# Fitting a helical minibinder to an acidic patch on a DUF3240 protein

How do you grip a surface made largely of carboxylates and exposed backbone? Such groups are comfortable in water, so a binder that covers them has to offer suitable charges and hydrogen bonds in return. That is the problem posed by this site on a DUF3240 domain-containing protein from Pseudomonadota.

The target sequence: MTHDTYLITINVNPALEEAMVDCLLTFETAQGFSSLAVNAHDHRNQGLSVAEQVTGRQRKIRFQMYIDKDDVSSFLTKIKANFAGTGLHYWVVPVLEHGEI

The starting minibinder, 84 residues long: GPPPSELKTEAEREARRAELRAEISALQDELLVIARRMRAIVKALERVGRDDPRLLARLERAYAEFLRIKAERRGLREELHAIR

The predicted pose of the binder on its target:
């Protein structure tokens, strides 16, 4: 059974928040997207301030959206093209069911 | 290109799909340009600190263009999905 919808989660550096919003507004999503501030705990120190290196804590903005299965490849292609080399982290999971009450 | 009902071979269908995907991708890029322009106008309104009518008119025009291009893309996506 293939799933019709996928949840994509993207963590970005806070400096890229507005750029990501502008990018995501261009995609056809019935539900829109959401964001929240998170603390990422990561062993890699690329791009970290001294304070972040000492605490092991890196602030990120996490975006989440639903994407139709047929759009996942093209979505990721555009995200990769627009944010290459920025340290963006993402993952994709299938959605069993979504809706509105 | 030809209507989906006239695409007889898999090669013809694949060629049309590639064409539609390229057009959709180009419209996506245009939408990003407009989204960035709308953000710049919003920031200008914030700097002025009032509802400047010239800036609001620019924002309204940019938004109308954004919606027009989204509708064009939606039509192309519908055409793409009709090709089996």
């Amino acid at each position: 059974m293939t799933h019709d919808t996928y949840l994509i989660t993207i963590n970005v550096n806070p400096a890229l928040e507005e750029a990501m919003v502008d990018c995501l507004l261009t995609f056809e999503t019935a539900q829109g997207f959401s964001s929240l501030a998170v603390n990422a705990h990561d062993h890699r120190n690329q791009g970290l301030s001294v304070a972040e290196q000492v605490t092991g804590r890196q602030r990120k903005i996490r975006f989440q959206m639903y994407i139709d299965k047929d759009d996942v490849s093209s979505f990721l292609t555009k995200i990769k093209a627009n944010f290459a080399g920025t340290g963006l982290h993402y993952w994709v999971v299938p959605v069993l069911e979504h809706g509105e009450i | 290109g030809p209507p989906p009902s006239e695409l007889k071979t898999e090669a013809e269908r694949e060629a049309r799909r590639a064409e539609l995907r390229a057009e959709i991708s180009a419209l996506q890029d245009e939408l990003l340009v407009i989204a960035r322009r709308m953000r710049a106008i919003v920031k200008a309104l914030e700097r002025v600190g009032r509802d400047d009518p010239r800036l609001l008119a620019r924002l309204e025009r940019a938004y109308a263009e954004f919606l027009r291009i989204k509708a064009e893309r939606r039509g192309l996506r519908e055409e793409l999905h009709a090709i089996r």

The binder lays two helices across the site. Helix 1 runs past target E18, D22, T26 and K78, while helix 2 meets target T26, E28 and D71. Target residues are always marked as such, and all others belong to the binder.

Every structure and shift in binding here comes from computation, not experiment. Each variant is made from the best design so far and replaces it only if computed binding improves.

## Along the two helices

What does V33P, a proline in helix 1, do? Computed binding goes up, and the change is kept. Neither valine nor proline makes a lasting contact with the target, so the contacts don't explain the gain. Proline tends to bend or break helices, and it may alter how this one sits.

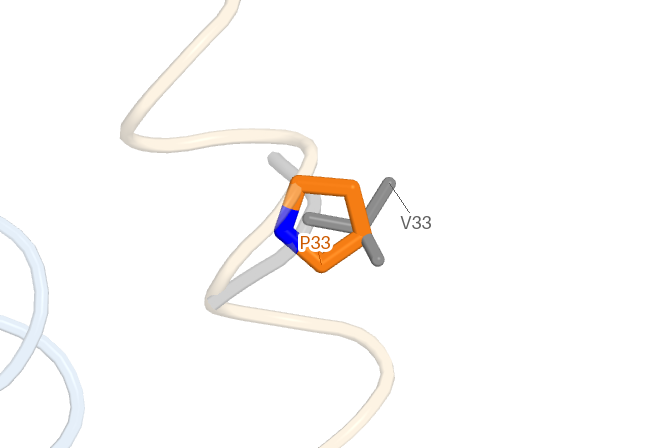
V33P, with the old side chain gray and the new one orange; target residues, blue in the close-ups, are too distant to appear here. In every panel, a dashed line is a polar contact in that particular model; the text counts only contacts that most of the models share.

What about L31A, R47E and R77L together? Computed binding rises, and all three carry forward. A31 rests against target T26 as the leucine did, and position 47 stays out of contact. L77 gives up the arginine's salt bridge to target D71, only grazing that residue and target E28.

Nearby, R73 loses its hydrogen bond to the target T26 backbone and its salt bridge to target E28. Meanwhile K70 gains hydrogen bonds to the backbone of target L25 and F27, and R74 settles against target E28. This rearrangement may be the benefit, though no single change can take the credit.

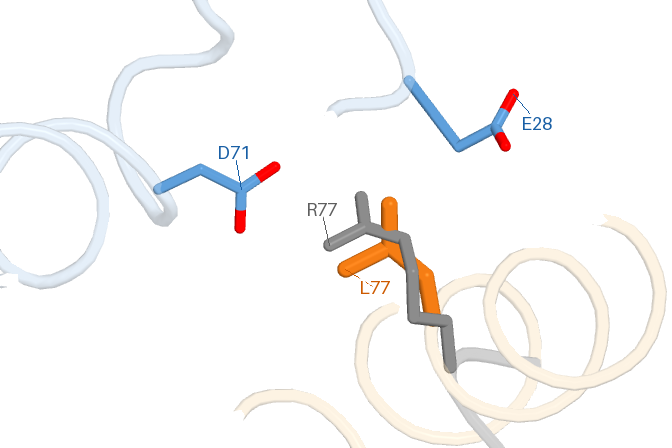
R77L beside target E28 and D71.

How does R73I fare in helix 2? Computed binding goes up, making this the best design so far. The arginine lay against target F27, whereas isoleucine lies against target E28. K70 gains packing with target T26 and E28, and H81 with target D68, although Q28 loses a hydrogen bond to target T26. Removing a long, positive side chain may let neighbouring K70 sit closer.

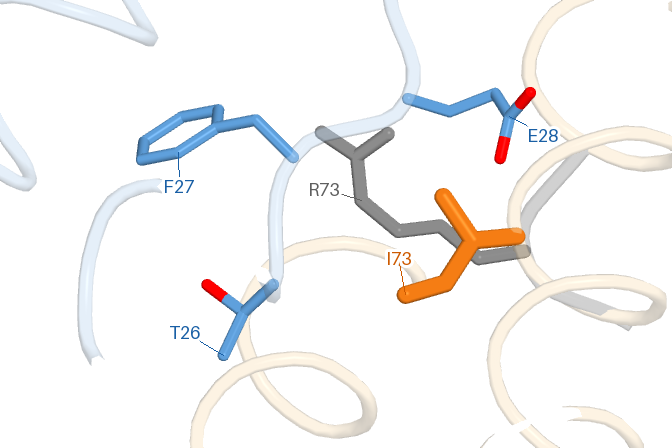
R73I with target T26, F27 and E28.

## The central face and its surroundings

Does L45M, further along helix 1, make a difference? Computed binding holds about level, so L45 stays. Both side chains are hydrophobic, and neither has a steady partner on the target.

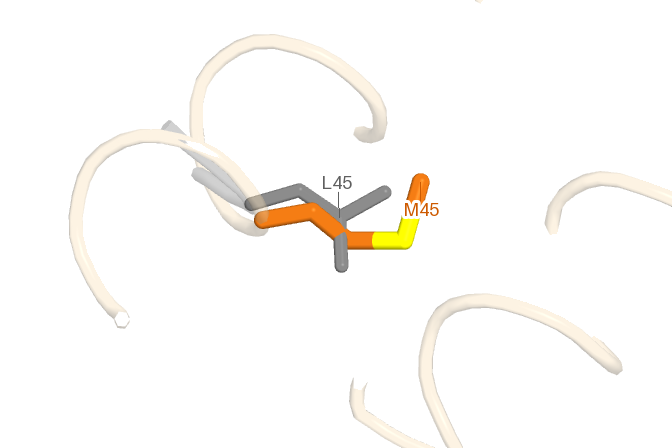
L45M, with no target residue near enough to draw.

What happens with R21N, A35R and F66K? Computed binding falls sharply. Beforehand, R21 hydrogen-bonds to the backbone of target D70, A35 sits against target D22, and F66 covers target L25. The variant cannot be placed reliably, so its contacts are unknown. Arginine may crowd the space alanine filled, and lysine may be a poor cover for leucine, but their effects can't be separated.

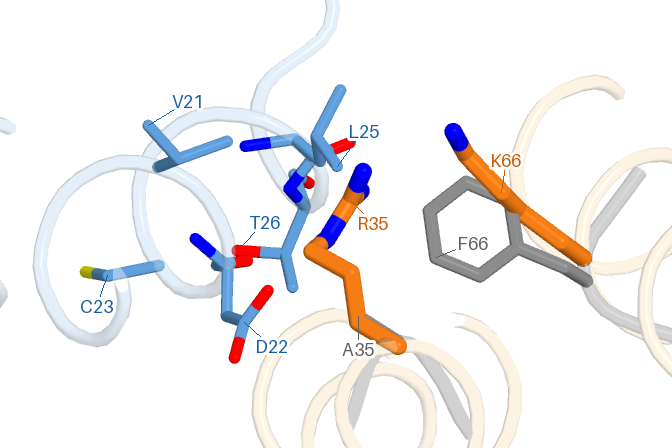
A35R and F66K, overlaid on the earlier design's pose, near target V21, D22, C23, L25 and T26.

And S5E, in the loop near the binder's N-terminus? Computed binding is essentially unchanged. Neither serine nor glutamate engages the target consistently, and the change is not kept.

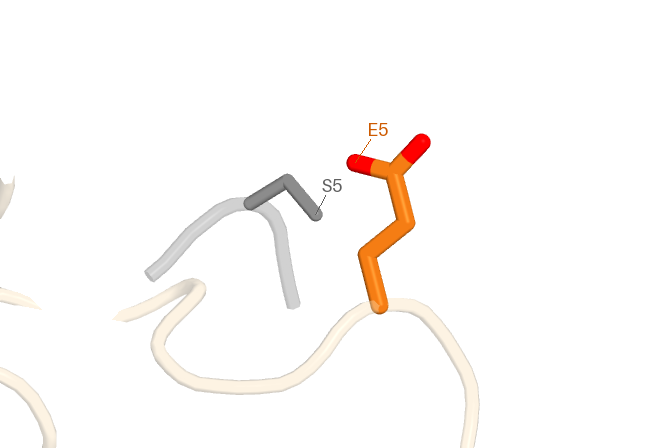
S5E, with the old binder laid onto the new pose and no target residue in range.

How do Q28T, R39N and R84N work together? They send computed binding far down. Q28 had nestled against target T26, F27 and K78. R39 had formed salt bridges with target E18 and D22, and R84 with target D68 and D70. No dependable arrangement emerges for the variant. Short, neutral asparagines cannot replace those charge pairs, which is a plausible cause, though Q28T may contribute.

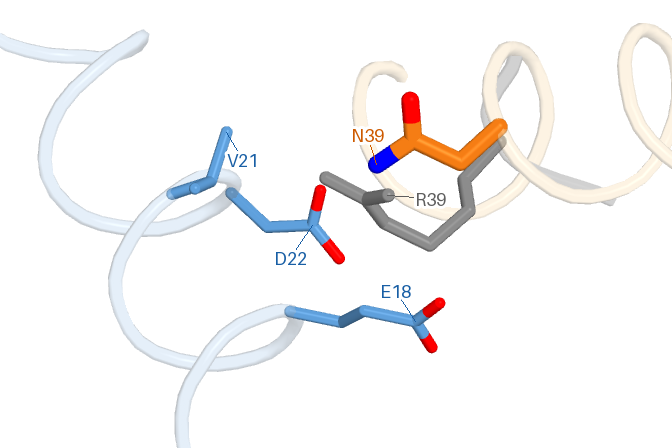
R39N, overlaid on the earlier design's pose, with target E18, V21 and D22.

## Around target L25 to E28, and further afield

What does K70Q do on its own? Computed binding drops steeply. Lysine hydrogen-bonds to the backbone of target L25 and F27, lies along target T26 and E28, and forms a salt bridge with that glutamate. Glutamine retains only the bond to target L25, and a new contact between H81 and target H3 evidently doesn't compensate.

A target helix ends here. Helix ends of this kind expose backbone carbonyls, and with an acid beside them, the spot seems well suited to lysine's positive, hydrogen-donating tip.

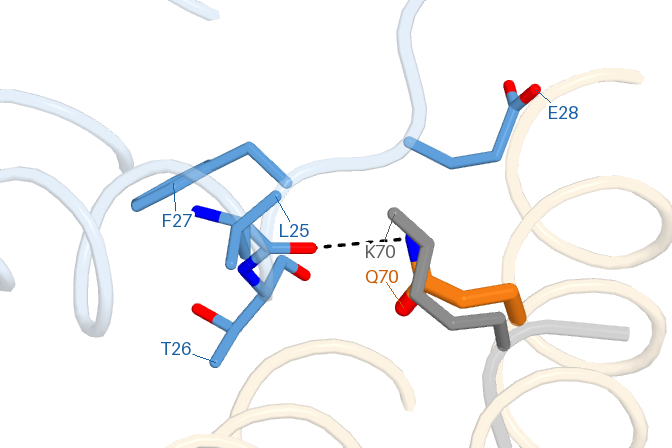
K70Q facing target L25, T26, F27 and E28.

What comes of combining D29Y, A31H and K70S? The result is a large fall in computed binding. The original residues supply a salt bridge from D29 to target K78, a fit between A31 and target T26, and the K70 network. The new complex is too uncertain to read. Serine is probably too short to do lysine's job, but the lost acid and the bulkier residue at 31 could also matter.

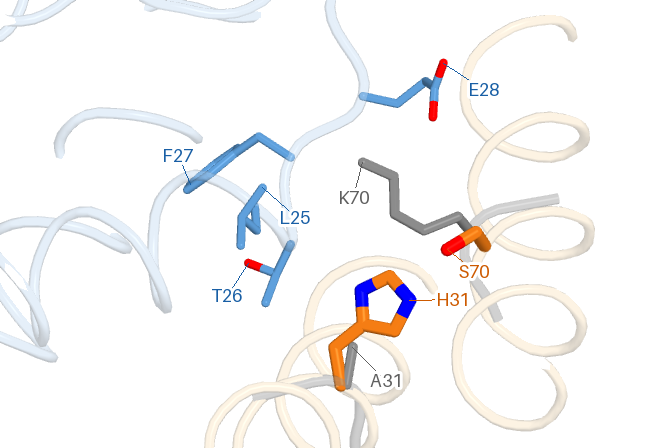
K70S and A31H, overlaid on the earlier design's pose, beside target L25, T26, F27 and E28.

Does reversing a charge in helix 2 with R58E matter? Computed binding stays about where it was, and R58 remains. Neither residue holds a contact with the target, which suggests that a charge's location counts for more than its effect on net charge.

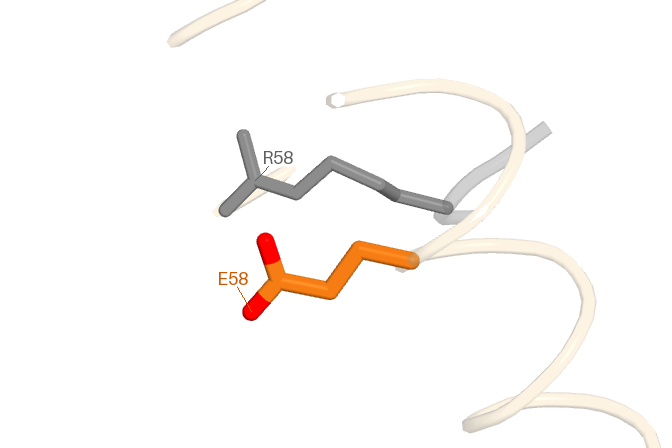
R58E, with no target residue close enough to show.

What about S25N in helix 1? There is no real shift in computed binding, so serine stays. Asparagine, also small and polar, reproduces serine's backbone and side-chain hydrogen bonding to target K78.

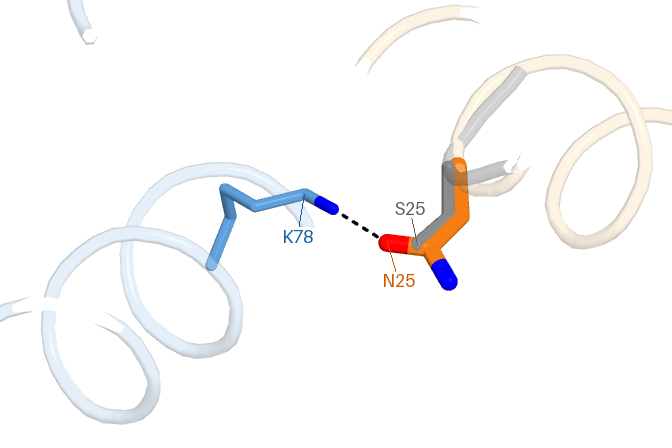
S25N next to target K78.

How does the design respond to K70L, H81A and R84K? Computed binding goes down a long way. Leucine still lies against target T26 and E28, but makes none of lysine's polar bonds. A81 loses histidine's packing with target D68 and its hydrogen bond to target D71. K84, though positive, doesn't maintain the salt bridges to target D68 and D70. L77 also leaves target E28, while L32 picks up target C23. The lost polar contacts probably share the blame.

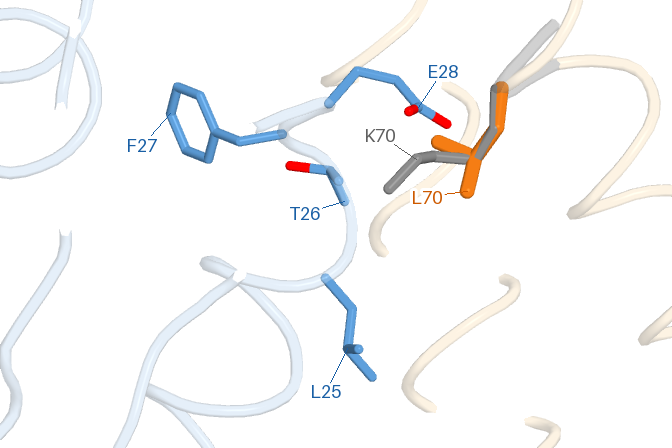
K70L with target L25, T26, F27 and E28.

What if a ring goes in, with K70H? Computed binding is about the same, and lysine is retained. Histidine keeps the hydrogen bond to the target L25 backbone, fits against target T26, F27 and E28, and hydrogen-bonds to that glutamate. Like lysine, it links the backbone to the acid, which neither glutamine nor leucine does. That link may matter more than a full positive charge.

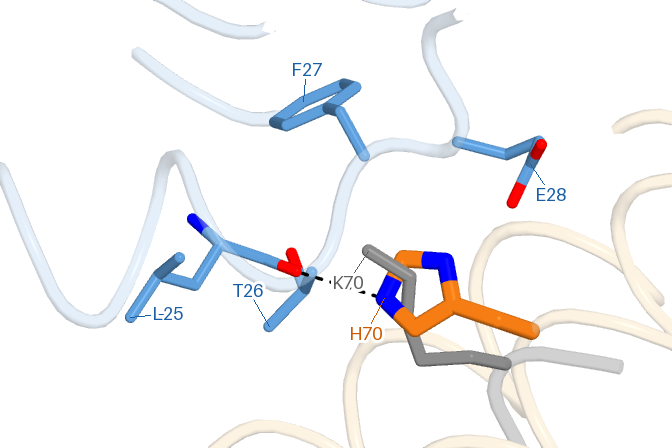
K70H among target L25, T26, F27 and E28.

## Facing the target's acids

What follows from A35G, R36Q and H81W? Computed binding declines heavily. Glycine loses alanine's contact with target D22, and R39 stops packing there too, although Q36 touches that aspartate as R36 did. Tryptophan only skims target H3, D68 and D71, without histidine's hydrogen bond. Both acidic clusters lose contacts, and either loss could be responsible.

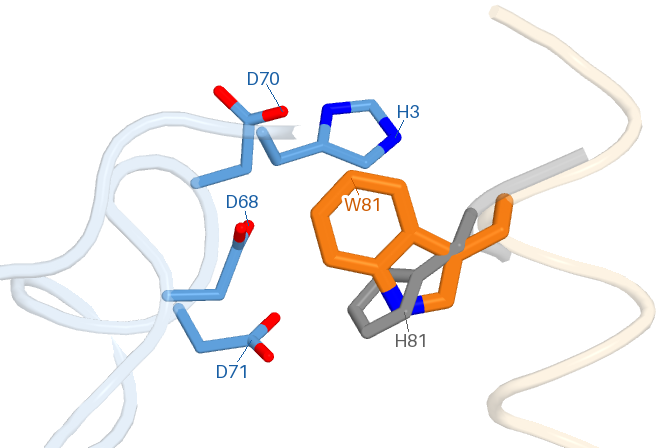
H81W near target H3, D68, D70 and D71.

How does I73E behave beside target E28? Computed binding hardly moves, so isoleucine stays. Where isoleucine touched target E28, glutamate lies against target F27 and E28 and hydrogen-bonds to the latter's backbone. K70 loses its packing with target T26. Since an acid does about as well as a hydrocarbon, the earlier gain here probably owes more to removing arginine than to adding hydrophobicity.

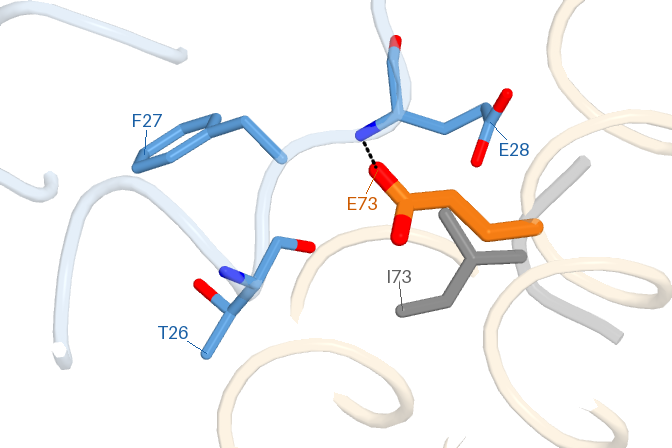
I73E alongside target T26, F27 and E28.

What is the effect of R39M, L80V and R84K? Computed binding ends up far lower. Methionine touches target L25 in place of arginine's salt bridges to target E18 and D22. V80 loses a faint contact with target D71, K84 again fails to hold target D68 and D70, and L77 slips off target E28. The missing salt bridges are the likeliest explanation, though no change is isolated.

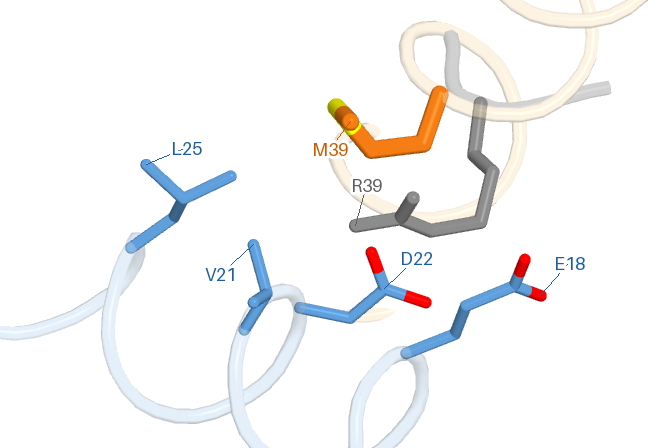
R39M with target E18, V21, D22 and L25.

What does a larger side chain do in A35L? Computed binding goes down. Leucine keeps alanine's contact with target D22 and also reaches target L25, but A31, L32 and K70 all lose their packing against target T26. The extra bulk may prop the binder away from the centre of the site.

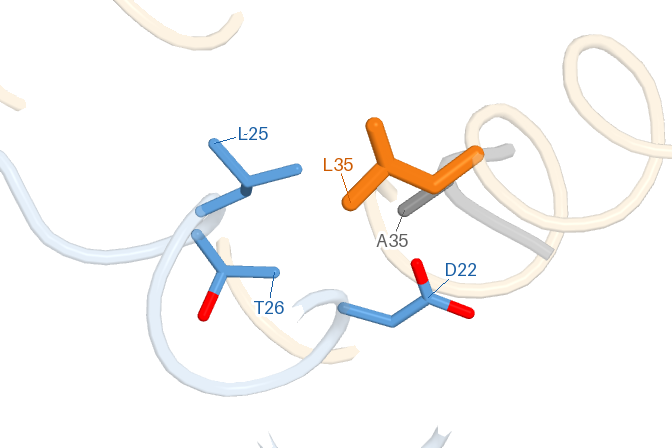
A35L beside target D22, L25 and T26.

Does swapping positive residues with R21K register? Computed binding remains much the same, and the change is not kept. Arginine's hydrogen bond to the target D70 backbone disappears, and lysine merely brushes target S74. That peripheral bond appears dispensable.

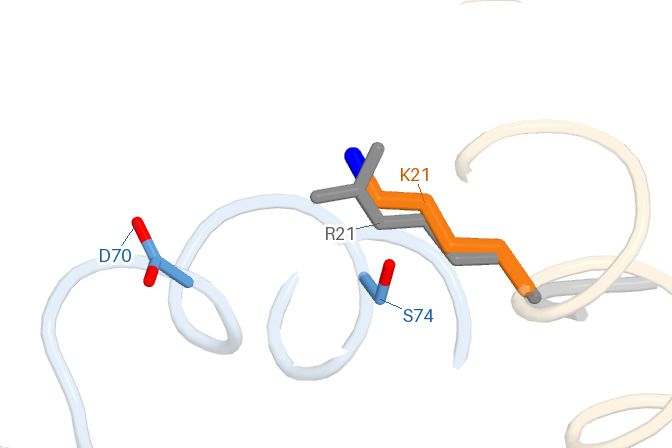
R21K near target D70 and S74.

## The whole interface

The best design overall carries L31A, V33P, R47E, R73I and R77L. Its computed binding is far above that of the starting design, and its interface is predicted with confidence.

Its sequence: GPPPSELKTEAEREARRAELRAEISALQDEALPIARRMRAIVKALEEVGRDDPRLLARLERAYAEFLRIKAEIRGLLEELHAIR

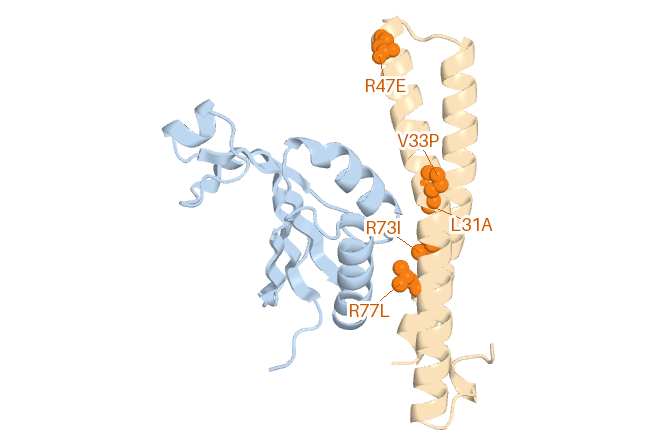
The final complex, with the target pale blue, the binder pale orange and the side chains that differ from the start shown as orange spheres.

The predictions favor a side chain at position 70 that packs closely while bonding to both the target L25 backbone and target E28. Lysine or histidine serves, while glutamine does not. Next door at 73, isoleucine or glutamate is preferable to arginine. Proline is favored over valine at 33, for reasons the contacts leave open.

On the flanks, they favor R39 facing target E18 and D22, R84 facing target D68 and D70, and H81 hydrogen-bonding to target D71. This evidence is less direct because it comes from combined changes, but even lysine at 84 loses the salt bridges in both variants that carry it.

Between these anchors, the modelled fit is close. Q28, A31 and L32 surround target T26, F66 covers target L25, and target K78 is met by D29 and a small polar residue at 25. Alanine suits position 35 better than leucine. The predictions argue against adding bulk there, and against trading the well-placed polar anchors for side chains that cannot make the same bonds.